# Tuning a minibinder against an SCP2 domain

The target is an SCP2 domain-containing protein from Micromonosporaceae, and the sequence used may be just one domain of it. Its binding site is mostly helical, mixing hydrophobic and polar side chains, with loops also contributing.

Target sequence: MDPTTEFFEGLNHRPPDPLLGKIRGTVRFELEQGREVETWLLVLSAGSVSATQTDRSADCTVRAARDVFNEIASGRANPFASLLRNRLTVEGKLTLYSYLNHLVPGPPGAHEPRHWARDRGRR

Starting minibinder, 64 residues: MSAKERIESLLEQLKRVLEESGGNDPESEIRIQRLKEKILEELMGASEESKREFAEAFDEIFSR

In silico complex, binder last:
Amino acid sequence: MDPTTEFFEGLNHRPPDPLLGKIRGTVRFELEQGREVETWLLVLSAGSVSATQTDRSADCTVRAARDVFNEIASGRANPFASLLRNRLTVEGKLTLYSYLNHLVPGPPGAHEPRHWARDRGRR
Amino acid sequence: MSAKERIESLLEQLKRVLEESGGNDPESEIRIQRLKEKILEELMGASEESKREFAEAFDEIFSR
Repeated sequence: MDPTTEFFEGLNHRPPDPLLGKIRGTVRFELEQGREVETWLLVLSAGSVSATQTDRSADCTVRAARDVFNEIASGRANPFASLLRNRLTVEGKLTLYSYLNHLVPGPPGAHEPRHWARDRGRR
Repeated sequence: MSAKERIESLLEQLKRVLEESGGNDPESEIRIQRLKEKILEELMGASEESKREFAEAFDEIFSR
């Protein structure tokens, strides 16, 4: 399964998240591939997040090439760094975009560095 | 204090909280999110040179 689809569909199975408890809003993703645009709408409410392919306006709109978003969704690129390098654009409530960093997976090796003190037997 | 110095200070705070919070407790997660918001807000008003410089810092933080 491709990382973009896994990310959005996976959001619908997240348990309630206290970090999101005070956040309410919508984020629209417009993911471009060739001449086509894949649209996802995230709804954040009361600690929950859901994703649908509904085509409607949102408090925050993210536009990116689908390949760029695949890097983010797989943890190979940081969402903030991607924005700062102009690999995507964000319109509207930037605060909502800032939560994307919390929602996406970390880089493939990130979890291992968090266990750096435990590497006695590492080879 | 310059915008660059403010961003650098916020990044240092973020690094410290990430190092201290190894267990991802709720209060640390809130602090981390607040710092990320402040940093991003500052950077959206910054020069393109600053944005590129701090993009590198974000990659470094999350590669660890």

Structures and outcomes alike are computed, not measured, with each swap's effect inferred from the predicted interface.

The binder meets the target through its second and third helices. Each mutant is built from and compared with the template, meaning the best design so far. Swaps are always in the binder, and the residues they touch are the target's.

## p.Lys36Ala and p.Leu43Ala

Q: In helix 2, Lys36 lies against target Phe80 and hydrogen-bonds to Asn101, while Leu43 touches Leu84. What if both become alanine?

A: The calculation strongly favors this mutant, which becomes the template. The alanines still touch Phe80 and Leu84. The Asn101 bond goes, but binder Glu37 reaches target Ser98 and binder Glu41 bonds to Thr95. Smaller side chains may let the helix settle closer, though neither swap is tested alone.

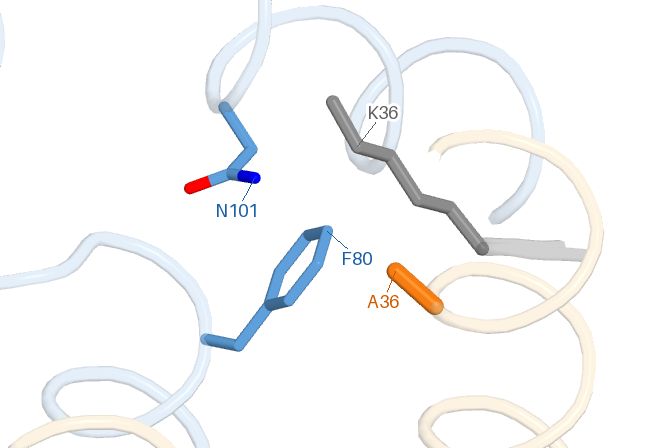
p.Lys36Ala, with the old side chain gray, the new one orange, and target Phe80 and Asn101 blue. These views use one predicted model apiece and draw its polar contacts as dashes; only those that persist from model to model count as bonds in the text.

## p.Ala57Ile and p.Arg64Gln

Q: Neither Ala57 in helix 3 nor the terminal Arg64 has a lasting target contact. How do isoleucine and glutamine fare there?

A: The mutant is disfavored. The new residues also stay clear of the target, while binder Gln33 loses its hydrogen bond to the backbone of target Ser98. The contacts offer no clear explanation.

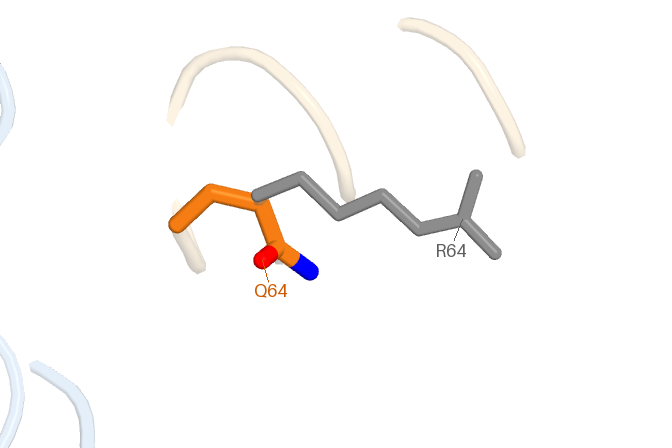
p.Arg64Gln, with no target residue near enough to draw.

## p.Glu41Gln and p.Lys51Val

Q: Glu41 in helix 2 hydrogen-bonds to target Thr95, and Lys51 in helix 3 rests on Leu84. What if they become glutamine and valine?

A: By the model, binding is far less likely. No reliable placement emerges, so new contacts are unknown. Short, branched valine may cover Leu84 poorly, or losing either charge may matter.

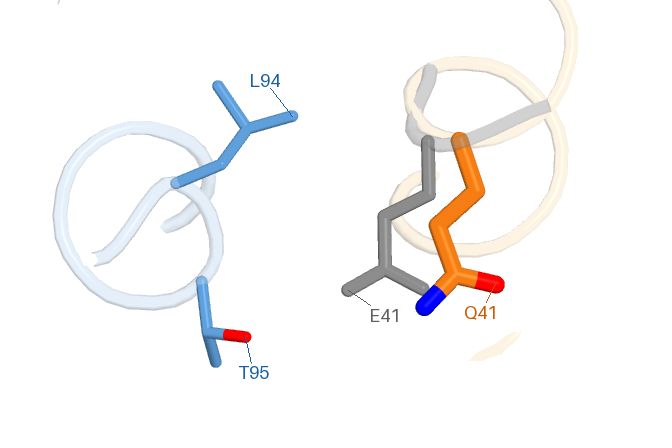
p.Glu41Gln overlaid on the template's pose, near target Leu94 and Thr95.

## p.Leu40Asn and p.Glu41Ser

Q: Leu40 in helix 2 nestles among target Phe80, Leu83, Leu84 and Leu94, and Glu41 bonds to Thr95. What do asparagine and serine do here?

A: They are strongly disfavored, and the model cannot settle on a binding position. Asparagine probably suits this hydrophobic patch poorly, since burying an amide without partners is costly, but serine may contribute.

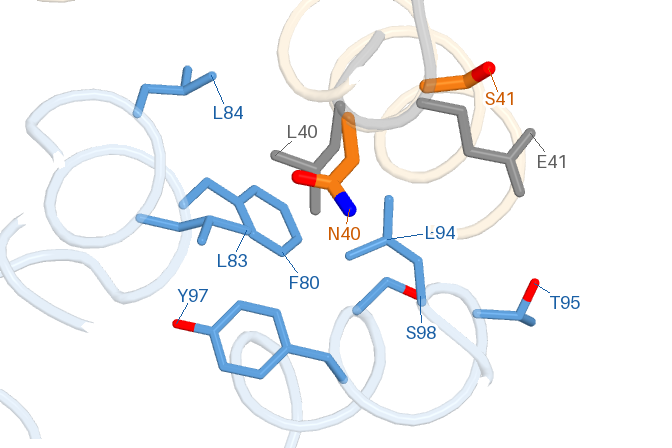
p.Leu40Asn and p.Glu41Ser on the template's pose, near target Phe80, Leu83, Leu84, Leu94 and Thr95.

## p.Glu29Tyr and p.Asp59Tyr

Q: Glu29 in helix 2 forms a salt bridge with target Arg114, as Asp59 in helix 3 does with Arg85. What if both become tyrosine?

A: The calculation heavily disfavors the pair and leaves the binder's position uncertain. Neutral tyrosine cannot form salt bridges, so lost charge pairing is a plausible cause.

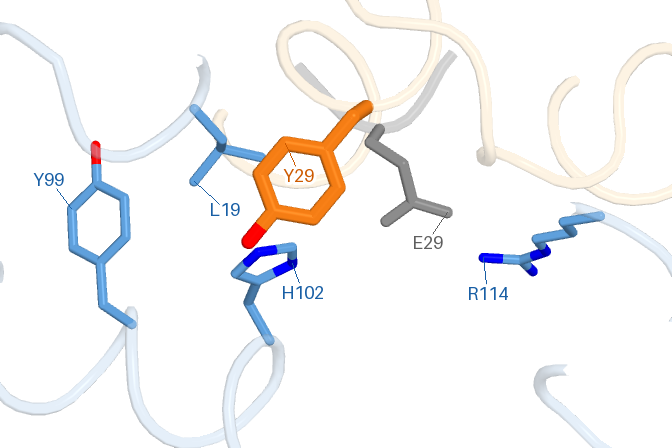
p.Glu29Tyr on the template's pose, near target Leu19, Tyr99, His102 and Arg114.

## p.Phe58Asn and p.Phe62Asn

Q: In helix 3, Phe58 lies against target Phe80 and Leu84, and Phe62 against Asn101. What follows when both become asparagine?

A: The mutant is far less likely to bind, by the model, and yields no dependable complex. Small amides presumably cannot replace the broad nonpolar surface of the rings.

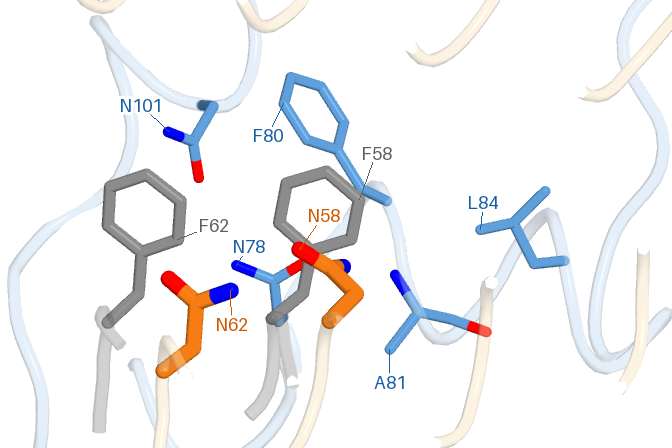
p.Phe58Asn and p.Phe62Asn beside target Asn78, Phe80, Ala81, Leu84 and Asn101.

## p.Leu40Met and p.Ala55Ser

Q: Leu40 occupies the target's hydrophobic patch, and Ala55 in helix 3 touches Ala81 and Arg85. How do methionine and serine compare?

A: The calculation disfavors them by a wide margin. Ser55 adds contact with Leu84 and a hydrogen bond to Arg85, but Met40 loses Leu84 and Leu94, and binder Glu41 releases Thr95. Leucine's branched shape may matter as well as its hydrophobicity.

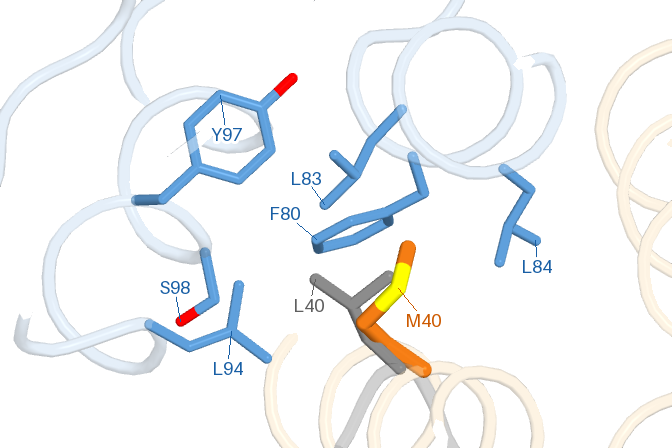
p.Leu40Met among target Phe80, Leu83, Leu84 and Leu94.

## p.Gly23Ser and p.Phe62Asn

Q: Gly23, in a binder loop, grazes target Arg118, while Phe62 rests on Asn101. What if they become serine and asparagine?

A: Predicted binding is much less likely. The binder moves, Ser23 has no stable partner, Asn62 meets Asn78 and Pro107, and the Thr95 bond disappears. A second setback with Asn62 suggests the ring matters, although losing glycine's flexibility could too.

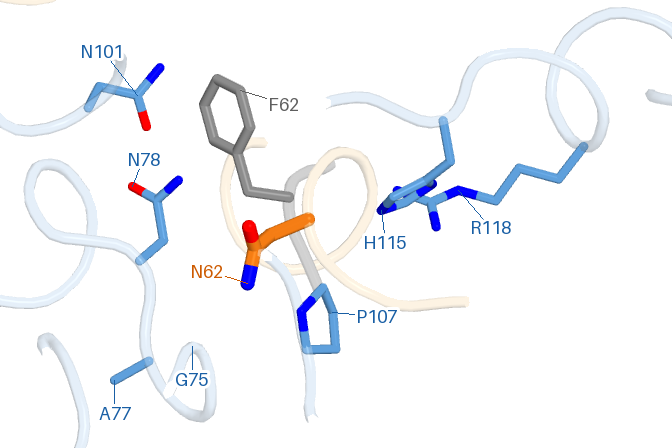
p.Phe62Asn near target Asn78, Asn101 and Pro107.

## p.Asp25Leu and p.Leu40Phe

Q: Loop residue Asp25 brushes target Arg114, and Leu40 sits in the hydrophobic patch. What happens with leucine at 25 and phenylalanine at 40?

A: This mutant is strongly disfavored. Leu25 holds no contact, and Phe40 trades Leu84 for Tyr97. The binder repositions, touching Leu84 through Met44 and Ala55, while its Gln33 loses Tyr99 and a bond to Ser98. The ring may be too bulky for the original seating.

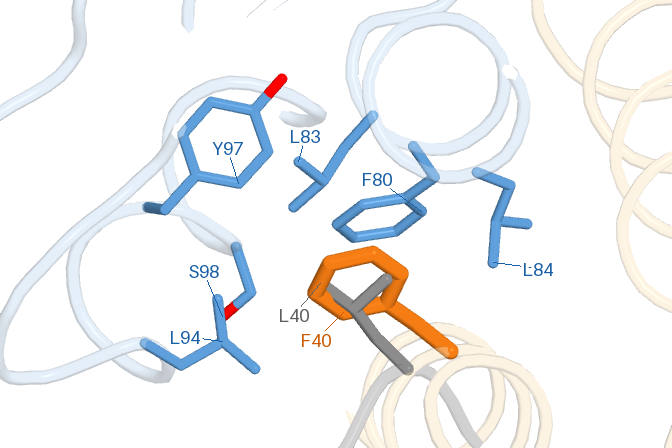
p.Leu40Phe among target Phe80, Leu83, Leu84, Leu94 and Tyr97.

## p.Glu29Thr and p.Phe62Ile

Q: Glu29 pairs with target Arg114, and Phe62 touches Asn101. How does the model treat threonine and isoleucine in their places?

A: It finds binding far less likely. In an altered pose, Thr29 only skims Leu19 and His102, and Ile62 skims Asn78. Either the missing salt bridge or isoleucine's shorter reach could be responsible.

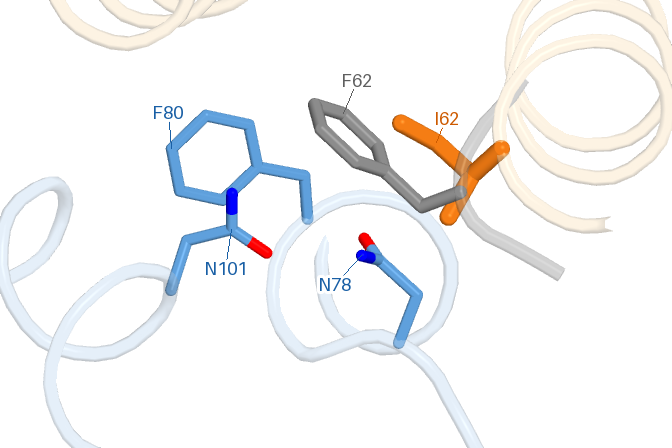
p.Phe62Ile beside target Asn78, Phe80 and Asn101.

## p.Lys51Met and p.Phe62His

Q: Lys51 lies along target Leu84, and Phe62 against Asn101. What if methionine and histidine replace them?

A: The calculation strongly disfavors the mutant and gives it no trustworthy placement. Histidine keeps a ring but may be too polar here. Methionine's share of the effect cannot be separated.

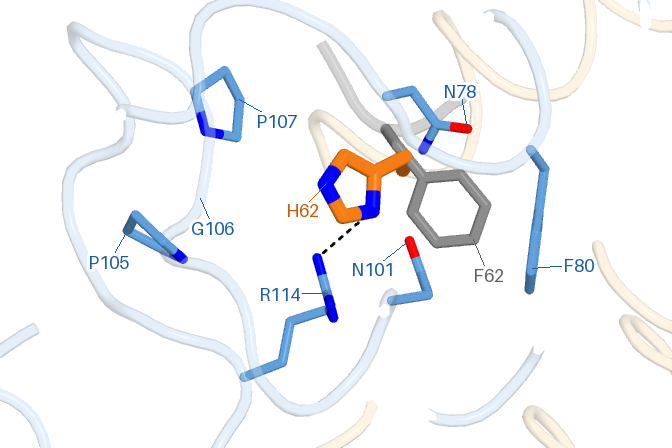
p.Phe62His near target Asn78, Phe80, Asn101 and Pro107.

## p.Gln33Asn and p.Phe62Tyr

Q: Gln33 in helix 2 touches target Leu19 and Tyr99 and hydrogen-bonds to Ser98, while Phe62 meets Asn101. How do asparagine and tyrosine fare?

A: They make binding much less likely, by the model. The binder shifts, and Tyr62 touches Asn78, Phe80 and Asn101, but Asn33 keeps only Tyr99. The shorter amide probably cannot reach Ser98, though tyrosine's hydroxyl may also carry a cost.

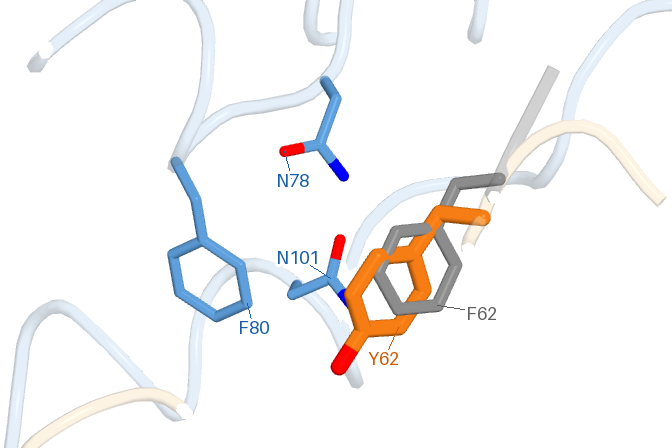
p.Phe62Tyr beside target Asn78, Phe80 and Asn101.

## p.Lys15Tyr and p.Glu48Asn

Q: Lys15 in helix 1 has no regular target partner, and Glu48 in helix 3 hydrogen-bonds to Asn86. What do tyrosine and asparagine bring?

A: The mutant is disfavored by the calculation. Tyr15 reaches target Pro113 and Trp116 as the binder moves, but Asn48 loses Asn86, and binder Gln33 loses Tyr99 and a bond to Ser98. The new contacts apparently fail to repay those given up.

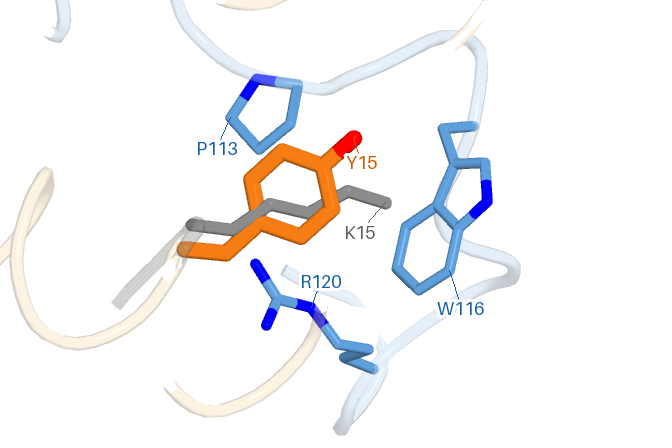
p.Lys15Tyr near target Pro113, Trp116 and Arg120, with the old binder overlaid on the new pose.

## p.Ala36Trp and p.Phe58Trp

Q: Ala36 touches target Phe80, and Phe58 touches Phe80 and Leu84. What if both become tryptophan?

A: The model rates binding far less likely. Trp36 adds Asn101, and Trp58 exchanges Leu84 for Asn78 and Ala81. The binder is displaced, its Glu37 leaving Ser98 and its Leu40 leaving Leu83, which suggests crowding around Phe80.

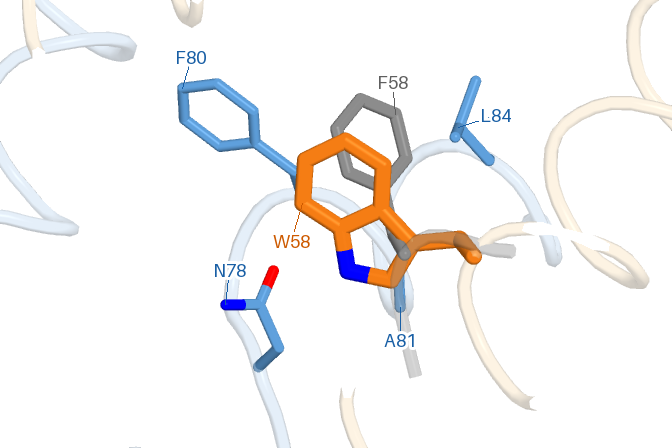
p.Phe58Trp beside target Asn78, Phe80, Ala81 and Leu84.

## p.Phe62Ser and p.Ser63Ile

Q: At the end of helix 3, Phe62 rests on target Asn101 and Ser63 grazes Pro107. What about serine at 62 and isoleucine at 63?

A: The pair is heavily disfavored. Ser62 only brushes Pro107, Ile63 makes no lasting contact, and the Thr95 bond is lost. A hydrophobic neighbor seemingly cannot stand in for the ring.

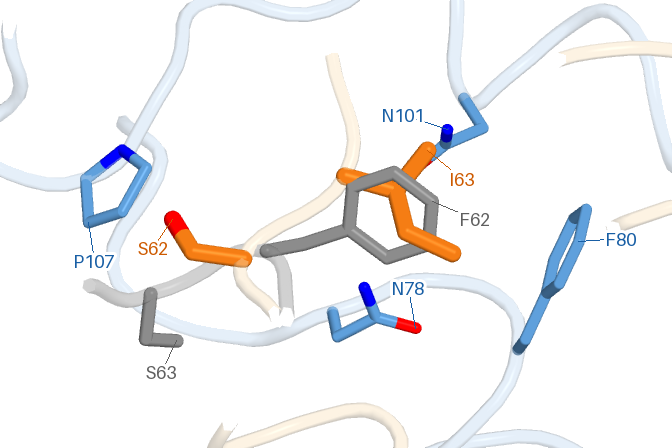
p.Phe62Ser and p.Ser63Ile near target Asn78, Phe80, Asn101 and Pro107.

## p.Leu40Ala and p.Met44Ala

Q: Leu40 sits in the hydrophobic patch, and Met44, a turn along helix 2, touches target Leu83. What if both are trimmed to alanine?

A: Binding becomes far less likely by the model, which cannot place the binder with confidence. Methyl groups probably leave too much of the patch uncovered.

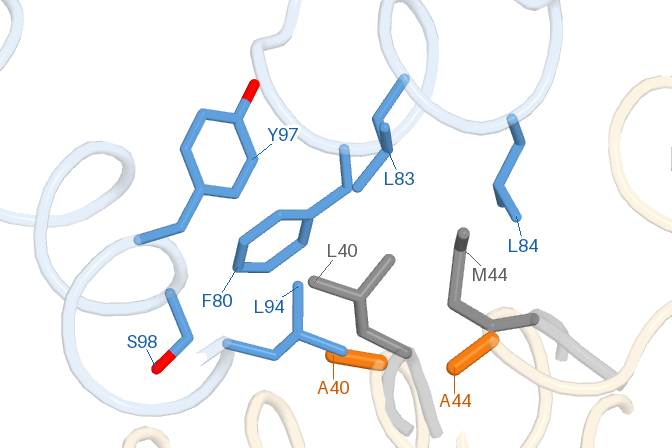
p.Leu40Ala and p.Met44Ala on the template's pose, near target Phe80, Leu83, Leu84 and Leu94.

## p.Gly23Glu and p.Ala36Met

Q: Gly23 lightly touches target Arg118, and Ala36 lies against Phe80. How do glutamate and methionine compare?

A: The calculation disfavors them. Glu23 skims Trp116 and Met36 adds Asn101, but the binder moves, its Leu40 losing Leu84 and its Glu37 losing Ser98. As with lysine and tryptophan, a large residue at 36 may hinder close seating.

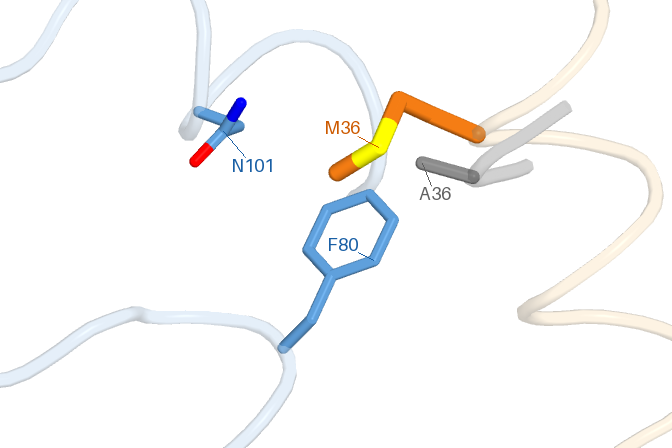
p.Ala36Met beside target Phe80 and Asn101.

## p.Ala36Ser and p.Glu41Ile

Q: Ala36 contacts target Phe80, and Glu41 hydrogen-bonds to Thr95. What if they become serine and isoleucine?

A: The calculation favors this mutant, and it becomes the template. Ser36 keeps Phe80, while Ile41 gives up the Thr95 bond to lie against Leu94. Binder Leu40 gains Tyr97 and binder Phe62 gains Phe80, though Gln33 loses its bond to the target's Ser98 backbone. Isoleucine plausibly extends the hydrophobic contact while serine stays small, but neither can be credited alone.

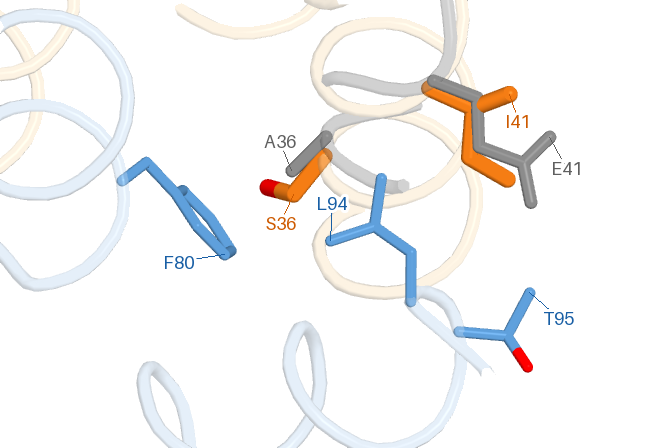
p.Glu41Ile and p.Ala36Ser beside target Phe80, Leu94 and Thr95.

## p.Gln33Asn and p.Ser50Ile

Q: Gln33 touches target Leu19 and Tyr99 and bonds to Ser98, while Ser50 in helix 3 has no consistent contact. What do asparagine and isoleucine do?

A: The mutant is far less likely to bind, by the model. Asn33 again keeps only Tyr99, Ile50 stays clear of the target, and binder Leu40 and Ile41 lose Tyr97 and Leu94 respectively. The repeated pattern suggests that glutamine's length matters.

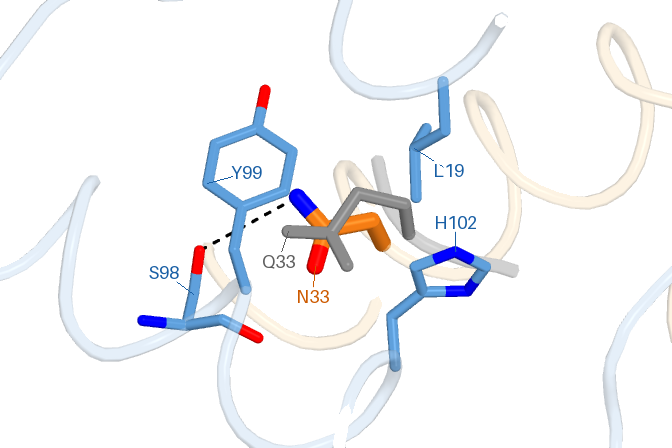
p.Gln33Asn beside target Leu19, Ser98, Tyr99 and His102.

## What this target wants from a binder

The best design carries p.Lys36Ser, p.Glu41Ile and p.Leu43Ala relative to the start. The calculation strongly favors it over the starting design and predicts its interface with confidence.

Final sequence: MSAKERIESLLEQLKRVLEESGGNDPESEIRIQRLSEKILIEAMGASEESKREFAEAFDEIFSR

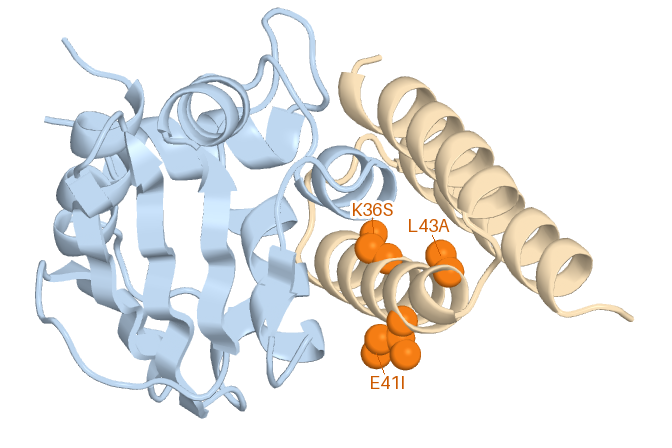
The final complex, with the target pale blue, the binder pale orange, and side chains that differ from the start as orange spheres.

The predictions favor a binder that covers the hydrophobic patch of target Phe80, Leu83, Leu84 and Leu94. On helix 2, that means leucine at 40, flanked by isoleucine at 41 and methionine at 44, with small side chains at 36 and 43. On helix 3, they favor phenylalanine at 58 and 62, both against target Phe80.

Around this core, the favored design keeps Gln33, long enough to touch target Leu19 and Tyr99 while bonding to Ser98. Binder Glu48 bonds to Asn86, Asp59 pairs with Arg85, and Lys51 lies along Leu84. Binder Glu29 now bonds to Trp116, though it sits near the like charge of target Asp17.

The predictions argue against resizing or reshaping Leu40, adding bulk at 36, shortening Gln33, or replacing either phenylalanine, even with another ring. Mutants that gain contacts while shifting the binder are consistently disfavored. Because swaps always come in pairs, each preference for a single position remains an inference.